# Fitting a nanobody to a DUF7344 protein from Halobaculum

The starting design was a nanobody that sat against a helical stretch of its target, a DUF7344 domain-containing protein from Halobaculum. Every structure and outcome here was computed, and nothing was measured at the bench.

Target sequence: MSEDARVSPETYDTWFELLADELRRRLLFELADRSSSGAIVSVPDDIVRPNEDADTLSVHLRHVHLPKLADSNVIDWNRDAGTVSQGLAFDRIRPVIRSVRSIDDIGRPER

Starting nanobody: QVQLQESGGGLVQAGGSLRLSCTTSGFTSSIRVLSWFRQAPGEEREFVGAISWRRGITYYADSVKGRFTISRDNAKNTFYLQMNSLKTEDTAVYYCAALALSSDTDRDYDYWGQGTQVTVSS

Structure prediction before any mutation:
């Protein structure tokens, strides 16, 4: 099966780079937590924290982080609607997202 | 529509300081965020920092945090990037950008200035 093919070192490097940023992790965890793979996340509203400014966060996301994730096909970004859903490659990176999530959960307060 | 014009670029020695200005005009009441970006030759455009129009909240990239400060003068429709402790890797064309509501489509759009060159010599 093509899904059983070994993931190349270059692909792993790309995935780890995507996960090396807290804003990108925050979005990917939100997407993975949704009960439906077709679920839509509104950015920045669904991931902004109370002490953050939604407008400045939106500028950083749309010009740096969302393009990186969309170019790798990990997310599907509707720029006009300001929404994100799981992209075509999301299921392939999902085990790495879960592994990083479990490491992040060590020592964290209850969510 | 919103028009943006950067000024204040130039040559400065490493360790020095420089202040960039971004003058806004046109439909400026629709501006929600002013941002600074930079681009060195052969590299991707890099986010530097942003300030929210109403709340004045600033947000900076890690590479410039503690060295650069964004401020505004609403009376002059001018935003500033104060750059201190400059390094040679800060050499780039600096762009201001505004996130604003477009009067034509009632949607958010990014408006860009033409850029100003900053060169940091060792």
């Amino acid at each position: 099966m093509s899904e059983d093919a070994r993931v190349s070192p270059e692909t792993y490097d790309t995935w780890f780079e995507l996960l090396a940023d807290e804003l990108r992790r925050r979005l990917l965890f939100e997407l993975a937590d949704r009960s439906s793979s077709g679920a839509i996340v509104s950015v920045p509203d669904d991931i902004v924290r109370p002490n953050e400014d939604a407008d400045t966060l939106s500028v950083h996301l749309r010009h740096v982080h969302l393009p990186k994730l969309a170019d790798s096909n990990v997310i599907d970004w509707n720029r006009d609607a300001g929404t994100v859903s799981q992209g075509l490659a999301f299921d392939r990176i999902r085990p790495v997202i879960r592994s990083v999530r479990s490491i992040d959960d060590i020592g964290r307060p209850e969510r | 529509q919103v028009q943006l014009q950067e000024s204040g670029g130039g040559l400065v020695q490493a360790g020095g300081s420089l202040r960039l200005s971004c003058t806004t005009s046109g439909f400026t009441s629709s501006i929600r965020v002013l941002s600074w970006f930079r681009q060195a030759p052969g590299e991707e455009r890099e986010f530097v920092g942003a300030i929210s129009w109403r709340r004045g909240i600033t947000y900076y990239a890690d590479s410039v945090k503690g060295r650069f400060t964004i401020s505004r003068d609403n009376a002059k429709n001018t935003f500033y990037l104060q750059m201190n402790s400059l390094k040679t890797e800060d050499t780039a064309v600096y762009y201001c950008a505004a996130l604003a509501l477009s009067s034509d489509t009632d949607r958010d759009y990014d408006y860009w200035g033409q850029g100003t060159q900053v060169t940091v010599s060792s």

Numbering runs sequentially along each chain, with no antibody scheme applied.

In the middle of the site, the nanobody's V33, F37, A50 and L99 gathered around the target's T56 and V59. At one end, its R32 and R55 formed salt bridges with target D55 and D53, respectively. Farther along, binder F47 and Y59 met target H60, while F37 and W112 rested on target H63. CDR3 supplied more charge pairs, R107 with target D80 and D110 with target R62.

Each variant applied one or more swaps to the incumbent, the best nanobody so far, and was compared with it.

## CDR1, CDR2 and the face of the helix

The first variant combined V33H in CDR1 with R55Y in CDR2. V33 had lain against target D55, T56 and V59, and R55 had paired with target D53. Computed binding fell sharply, and the nanobody could not be placed reliably. Crowding by histidine or loss of the charge pair could have been responsible.

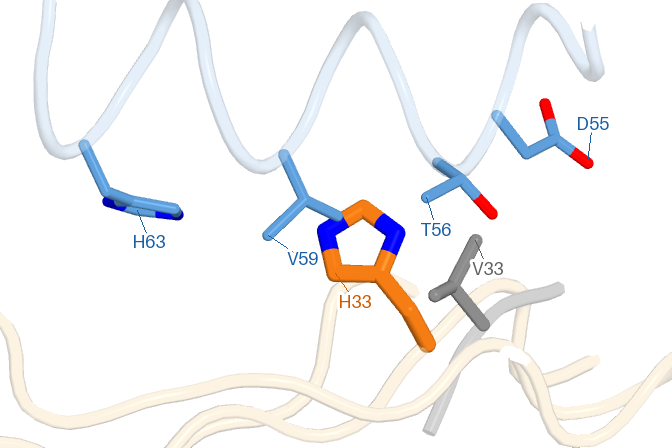
V33H near target D55, T56, V59 and H63, with the old side chain gray, the new one orange and target residues blue. These views use one predicted model apiece and draw its polar contacts as dashes; the text counts only contacts that most of the models share.

Next came A50N and S52Y in CDR2, with D110H in CDR3. A50 had touched target T56, S52 had grazed target D53 and T56, and D110 had held target R62 by a salt bridge and H63 by a hydrogen bond. This variant underperformed badly in silico and gave no trustworthy pose. It added bulk and removed a complementary charge at once, so the cause stayed open.

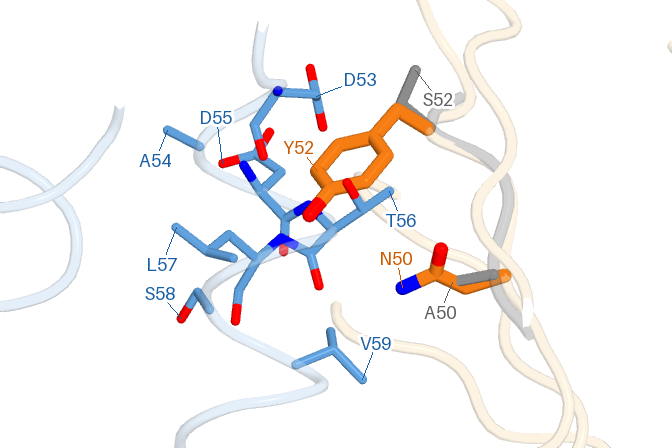
S52Y and A50N laid onto the earlier design's pose, beside target D53 through V59.

V33H was then tried alone, replacing the valine that met target D55, T56 and V59. Predicted binding again dropped steeply, with no dependable placement. Histidine was therefore enough to do the damage, perhaps because its larger, polar ring did not fit where a compact valine had.

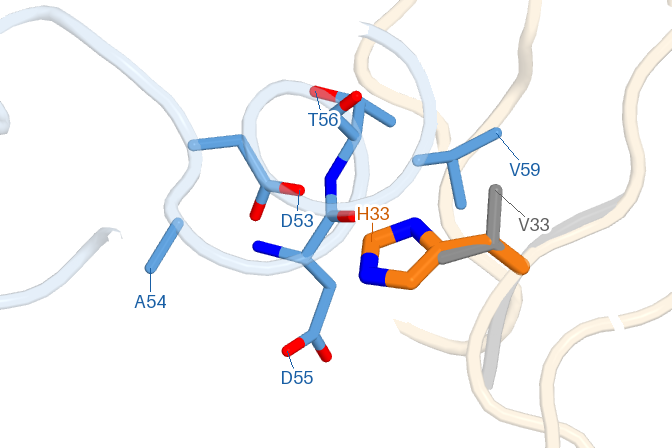
V33H laid onto the earlier design's pose, near target D53, D55, T56 and V59.

Another variant paired A50V with L99M in CDR3. The alanine had rested on target T56 and the leucine on target V59. The pair outperformed the starting design by a wide margin in silico and became the incumbent.

V50 reached both T56 and V59 on the target, whereas M99 only brushed V59. The pose also shifted: binder F47 moved from target H60 to H63 and V64, binder R55 hydrogen-bonded to the backbone of target E52, and binder V33 and F37 drew away from target V59. Valine's extra methyl groups plausibly filled a gap, though this variant could not divide the credit between the swaps.

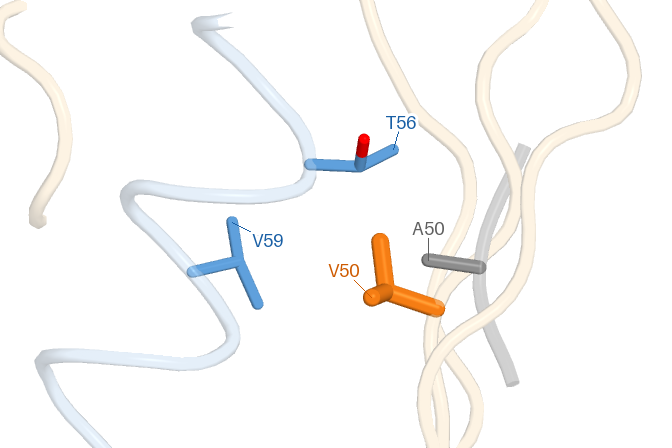
A50V with target T56 and V59.

S102P altered a CDR3 serine that had no lasting contact with the target. Computed binding was essentially unchanged, and the swap was not kept. Proline found no steady partner either, which suggested that the loop tolerated a stiffer backbone here.

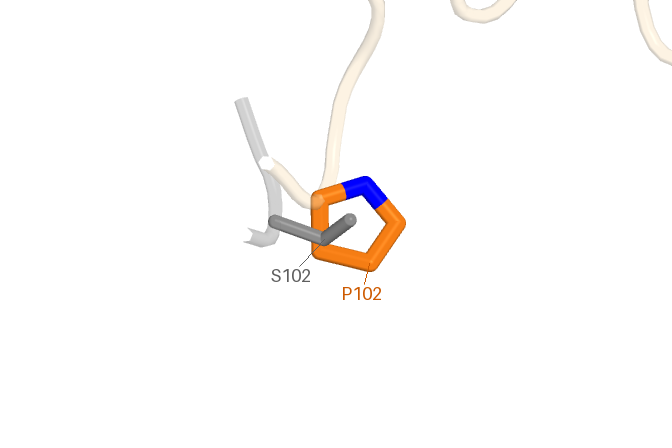
S102P, with no target residue close enough to be drawn.

The same free serine was changed by S102G, together with V50A, which shortened the side chain lying across target T56 and V59. The combination was expected to hurt greatly. A50 merely skimmed those residues and G102 remained unengaged, while binder D106 lost a hydrogen bond to target S58. Thinner packing was a likely cause, although a floppier CDR3 could have contributed.

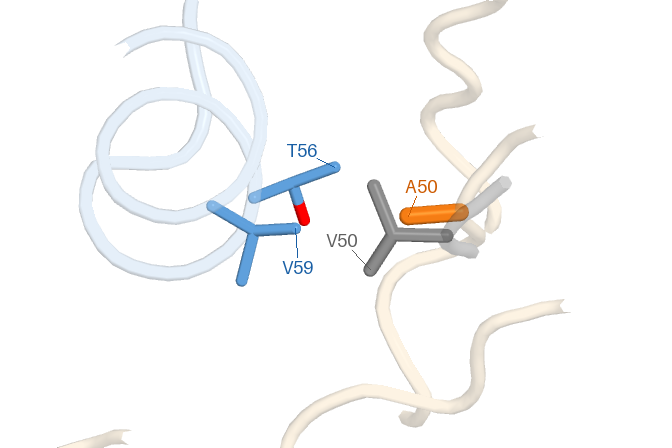
V50A beside target T56 and V59.

## CDR2 and the contacts around it

Y59L replaced a CDR2 tyrosine that, in the incumbent, leaned on target T56, L57 and H60. Computed binding went up, and the leucine was carried forward. It touched the same residues, so the contacts alone did not explain the gain. A smaller, wholly nonpolar side chain may simply have fitted that patch more comfortably.

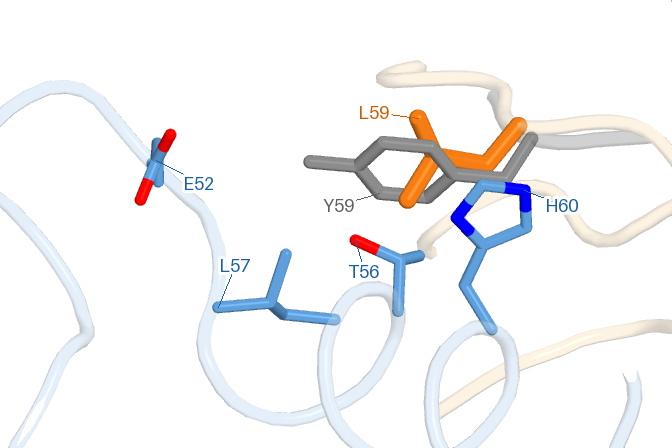
Y59L among target E52, T56, L57 and H60.

S52H and R55H followed. S52 had been in faint contact with target D53 and T56, and R55 had hydrogen-bonded to the backbone of target N51 and E52. In silico, the variant fell far short of the incumbent.

H52 gained a hydrogen bond to target D53 and pressed against T56, but H55 hardly reached D53, and binder L59 slipped off target L57. The new bond apparently could not make up for the loss of arginine's reach or the disturbed packing nearby.

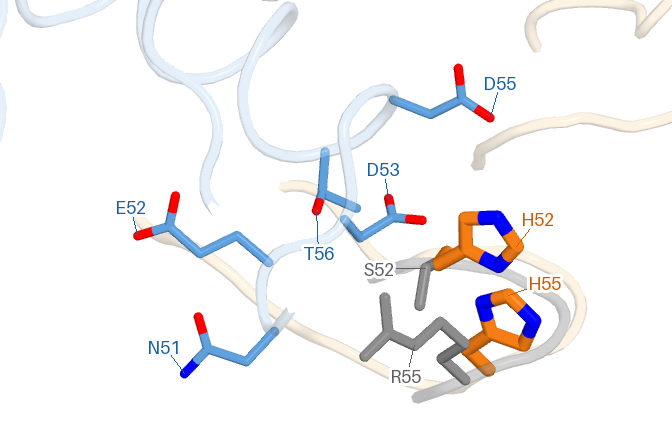
S52H and R55H near target N51, E52, D53, D55 and T56.

The next variant joined S35F in CDR1 to R107K in CDR3. S35 had just grazed target V59, while R107 had formed a salt bridge with target D80 and lain along the like-charged R62. Predicted binding suffered a large loss.

F35 settled against target V59, but K107 held nothing steadily. Binder F47 also left target V59 and H63, and the backbone of binder Y60 lost its hydrogen bond to target H60. Despite some new contacts elsewhere, the phenyl ring may have displaced its neighbors, and lysine may have been a poor substitute for arginine's broad, flat tip.

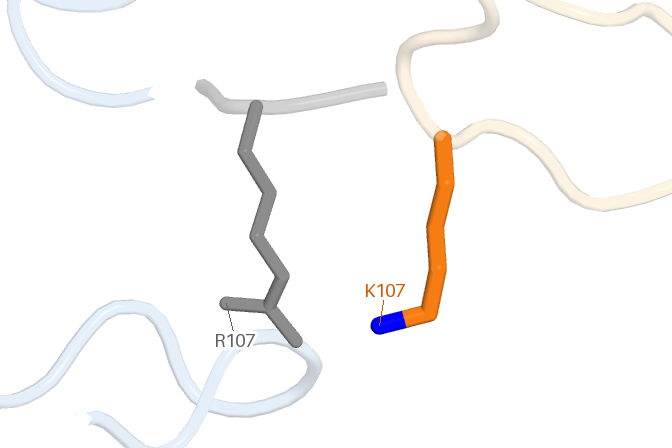
R107K, with the old binder laid onto the new pose and no target residue near enough to draw.

I57L and D106Y changed a CDR2 isoleucine that touched target D53 and a CDR3 aspartate that hydrogen-bonded to target S58. Together they underperformed in silico. L57 kept its partner, and Y106 contacted target S58 while hydrogen-bonding to target D55 and, through its backbone, R62. These richer contacts offered no clear reason for the decline.

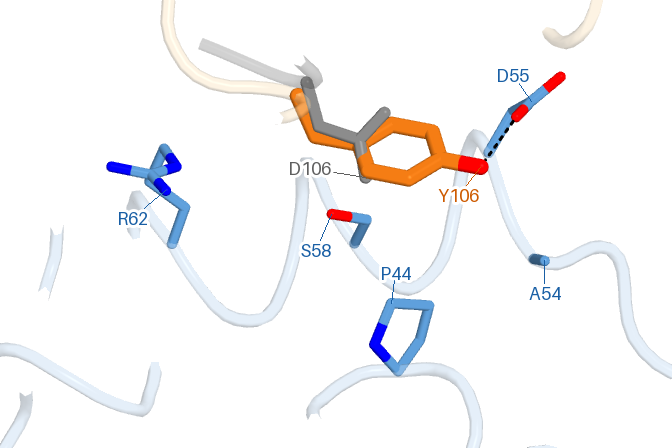
D106Y with target P44, A54, D55, S58 and R62.

V50S, on its own, put a small polar residue where valine had covered target T56 and V59. Computed binding plunged. Serine made only glancing contact with that pair, and binder R107 traded its salt bridge with target D80 for one with D55. As an isolated swap, this was good evidence that position 50 needed nonpolar bulk.

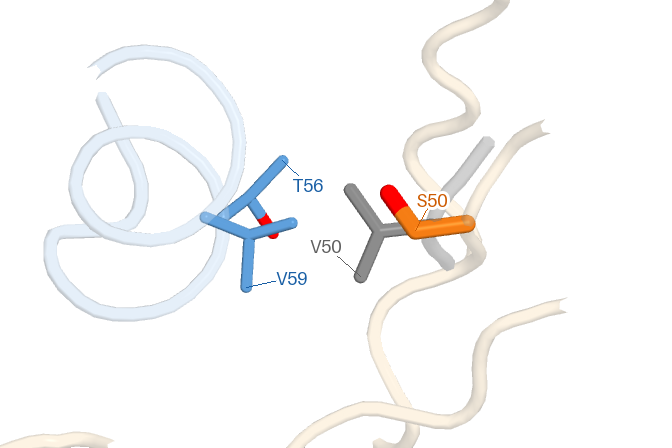
V50S next to target T56 and V59.

L59N came with R107L. The leucine had spanned target T56, L57 and H60, and the arginine had engaged target R62 and D80. The prediction was much poorer than the incumbent's. N59 hydrogen-bonded to target H60 but gave up T56 and L57, while L107 touched target R62 and could not form the salt bridge. Either loss might have accounted for the result.

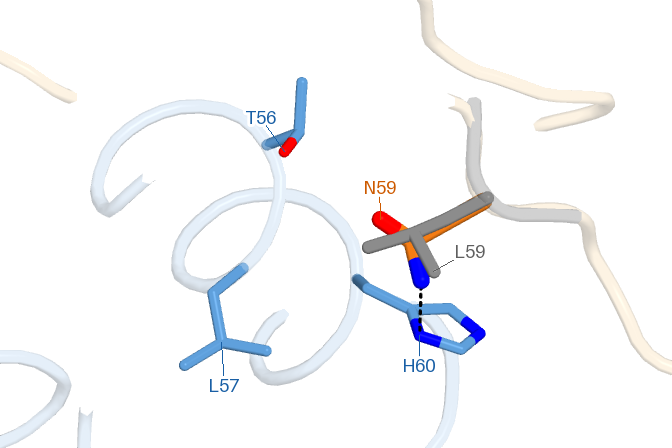
L59N with target T56, L57 and H60.

## CDR3 and its neighbors along the helix

One variant combined R32H and S35R in CDR1 with Y109E in CDR3. R32 had formed a salt bridge with target D55, while S35 and Y109 had both sat at the fringe of target V59. The set was expected to hurt severely, and no reliable pose emerged. A broken charge pair or new charges beside a hydrophobic residue were both plausible causes.

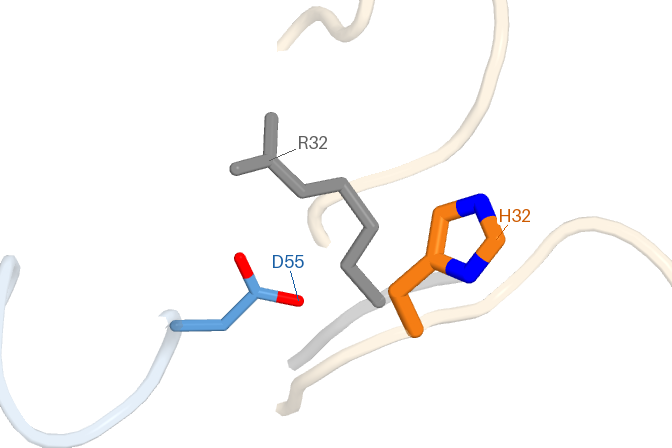
R32H laid onto the earlier design's pose, beside target D55.

M99L, S102P and Y109G all fell within CDR3. M99 and Y109 had only brushed target V59, and S102 had no steady partner. This variant outperformed the incumbent in silico and took its place.

L99 and G109 made no lasting contact, but P102 now rested on target D55, with a backbone hydrogen bond to target S58. Binder D108 gained a hydrogen bond to target H63, while R107 lost its salt bridge with target D80. Since S102P alone had been neutral in an earlier incumbent, the gain probably reflected a rearranged loop, and no single swap could claim it.

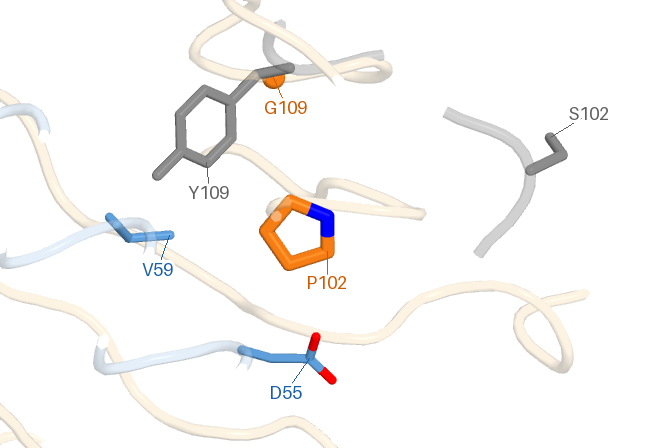
S102P and Y109G near target D55 and V59, with the old binder laid onto the new pose.

D108T replaced the aspartate that now hydrogen-bonded to target H63. Computed binding went down. Threonine found no steady contact, binder P102 came away from target D55 and S58, and binder D62 lost a salt bridge with target K68. The aspartate may have served as an anchor that kept the rest of the loop in position.

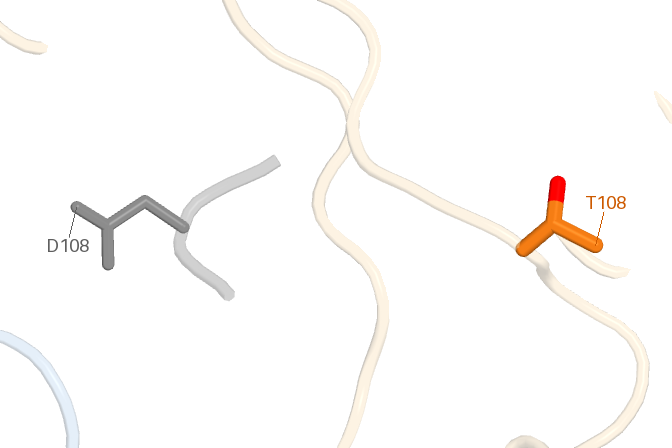
D108T, with the old binder laid onto the new pose and no target residue within drawing distance.

S103N enlarged a CDR3 serine that lightly touched target P44, A54, D55 and S58. The prediction hardly moved, so the incumbent stayed. Asparagine lay against target P44 and hydrogen-bonded to S58, but such a bond may do little more than replace one with water.

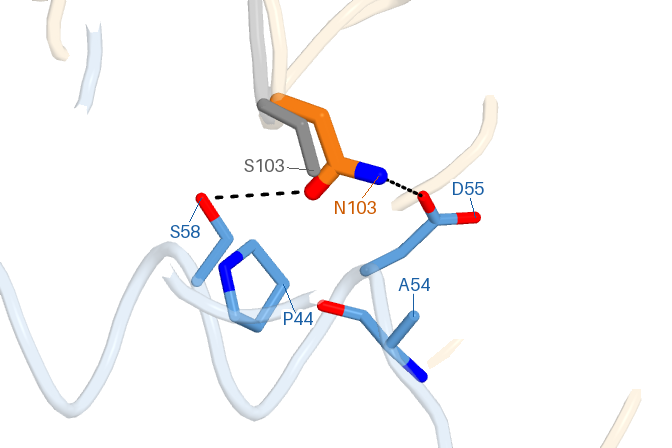
S103N among target P44, A54, D55 and S58.

## The center and rim of the site

V50A was next combined with L99R and P102D. V50 had covered target T56 and V59, L99 had no steady partner, and P102 had met target D55 and S58. The variant underperformed heavily in silico.

In a shifted pose, A50 retained only target T56, D102 was disengaged, and R99 lay against the target's positively charged R62. Lost packing, charge repulsion and a looser loop could all have played a part.

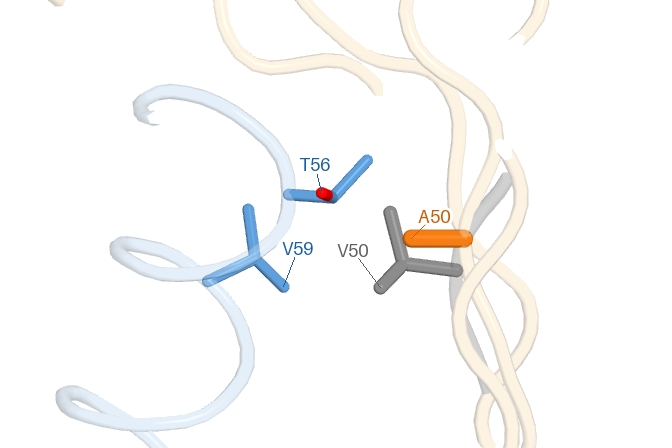
V50A shown with target T56 and V59.

V50A was also tested alone, trimming the side chain that bridged target T56 and V59. Computed binding dropped steeply, and the nanobody no longer had a dependable placement. Removing valine's methyl groups was sufficient, which supported the idea that they filled an important space against the helix.

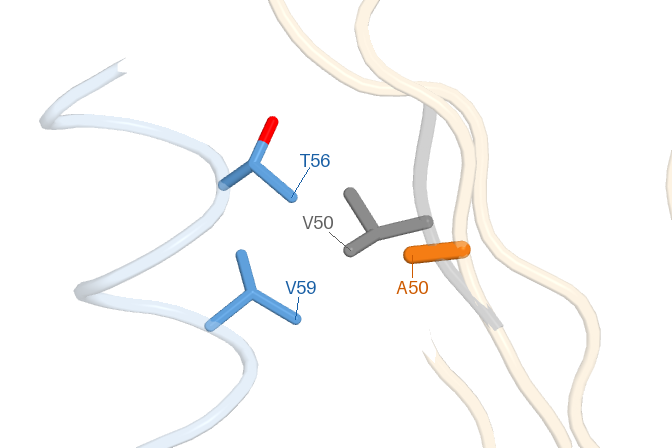
The single swap V50A near target T56 and V59.

S103T added a methyl group to the serine that skimmed target P44, A54, D55 and S58. It was expected neither to help nor to hurt appreciably, and was not adopted. Threonine sat more closely against target P44 and A54. As with asparagine, extra contact at this edge seemed to count for little.

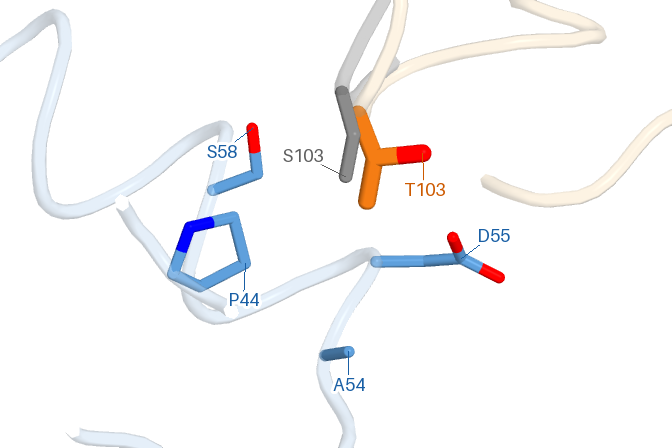
S103T beside target P44, A54, D55 and S58.

## What this target wants from a binder

The best design overall carried A50V, Y59L, S102P and Y109G, with position 99 back at its original leucine. It far outperformed the starting nanobody in silico, and its interface was predicted with confidence.

Final nanobody: QVQLQESGGGLVQAGGSLRLSCTTSGFTSSIRVLSWFRQAPGEEREFVGVISWRRGITLYADSVKGRFTISRDNAKNTFYLQMNSLKTEDTAVYYCAALALPSDTDRDGDYWGQGTQVTVSS

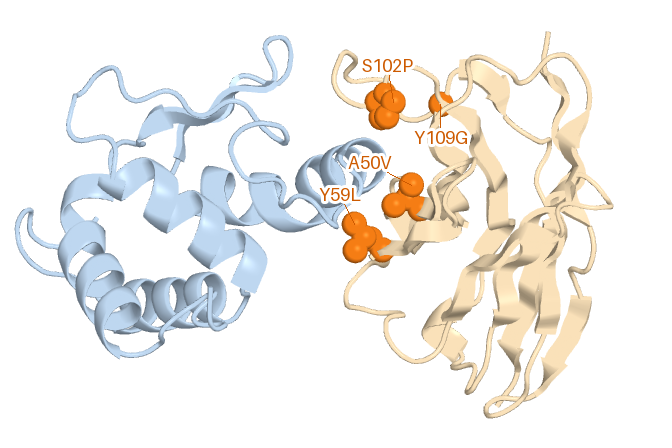
The whole final complex, with the target pale blue, the binder pale orange and side chains that differ from the start as orange spheres.

Above all, the predictions favored compact, nonpolar side chains against the target's helix. Binder position 50 was the clearest case, where valine covered target T56 and V59 and both alanine and serine did far worse. Valine was also strongly preferred to histidine at binder position 33, and leucine to tyrosine at position 59, facing target T56, L57 and H60. The framework's F37 and F47, never varied, extended this packing to target H63.

Around that center, the favored model used complementary polar groups. Binder R32 and R55 paired with target D55 and D53, and binder D62 with target K68, though none was tested alone. In CDR3, the predictions preferred aspartate to threonine at position 108, opposite target H63. They favored L99, P102 and G109 as a set, and accepted serine, asparagine or threonine at 103.

The predictions argued against shrinking binder position 50 or putting histidine at 33. More tentatively, because other swaps came along, they disfavored large residues at 35 and 52 and removal of the arginines facing the target's acidic end. Several variants gained a hydrogen bond while losing computed binding, so a new contact was worth weighing against whatever it displaced.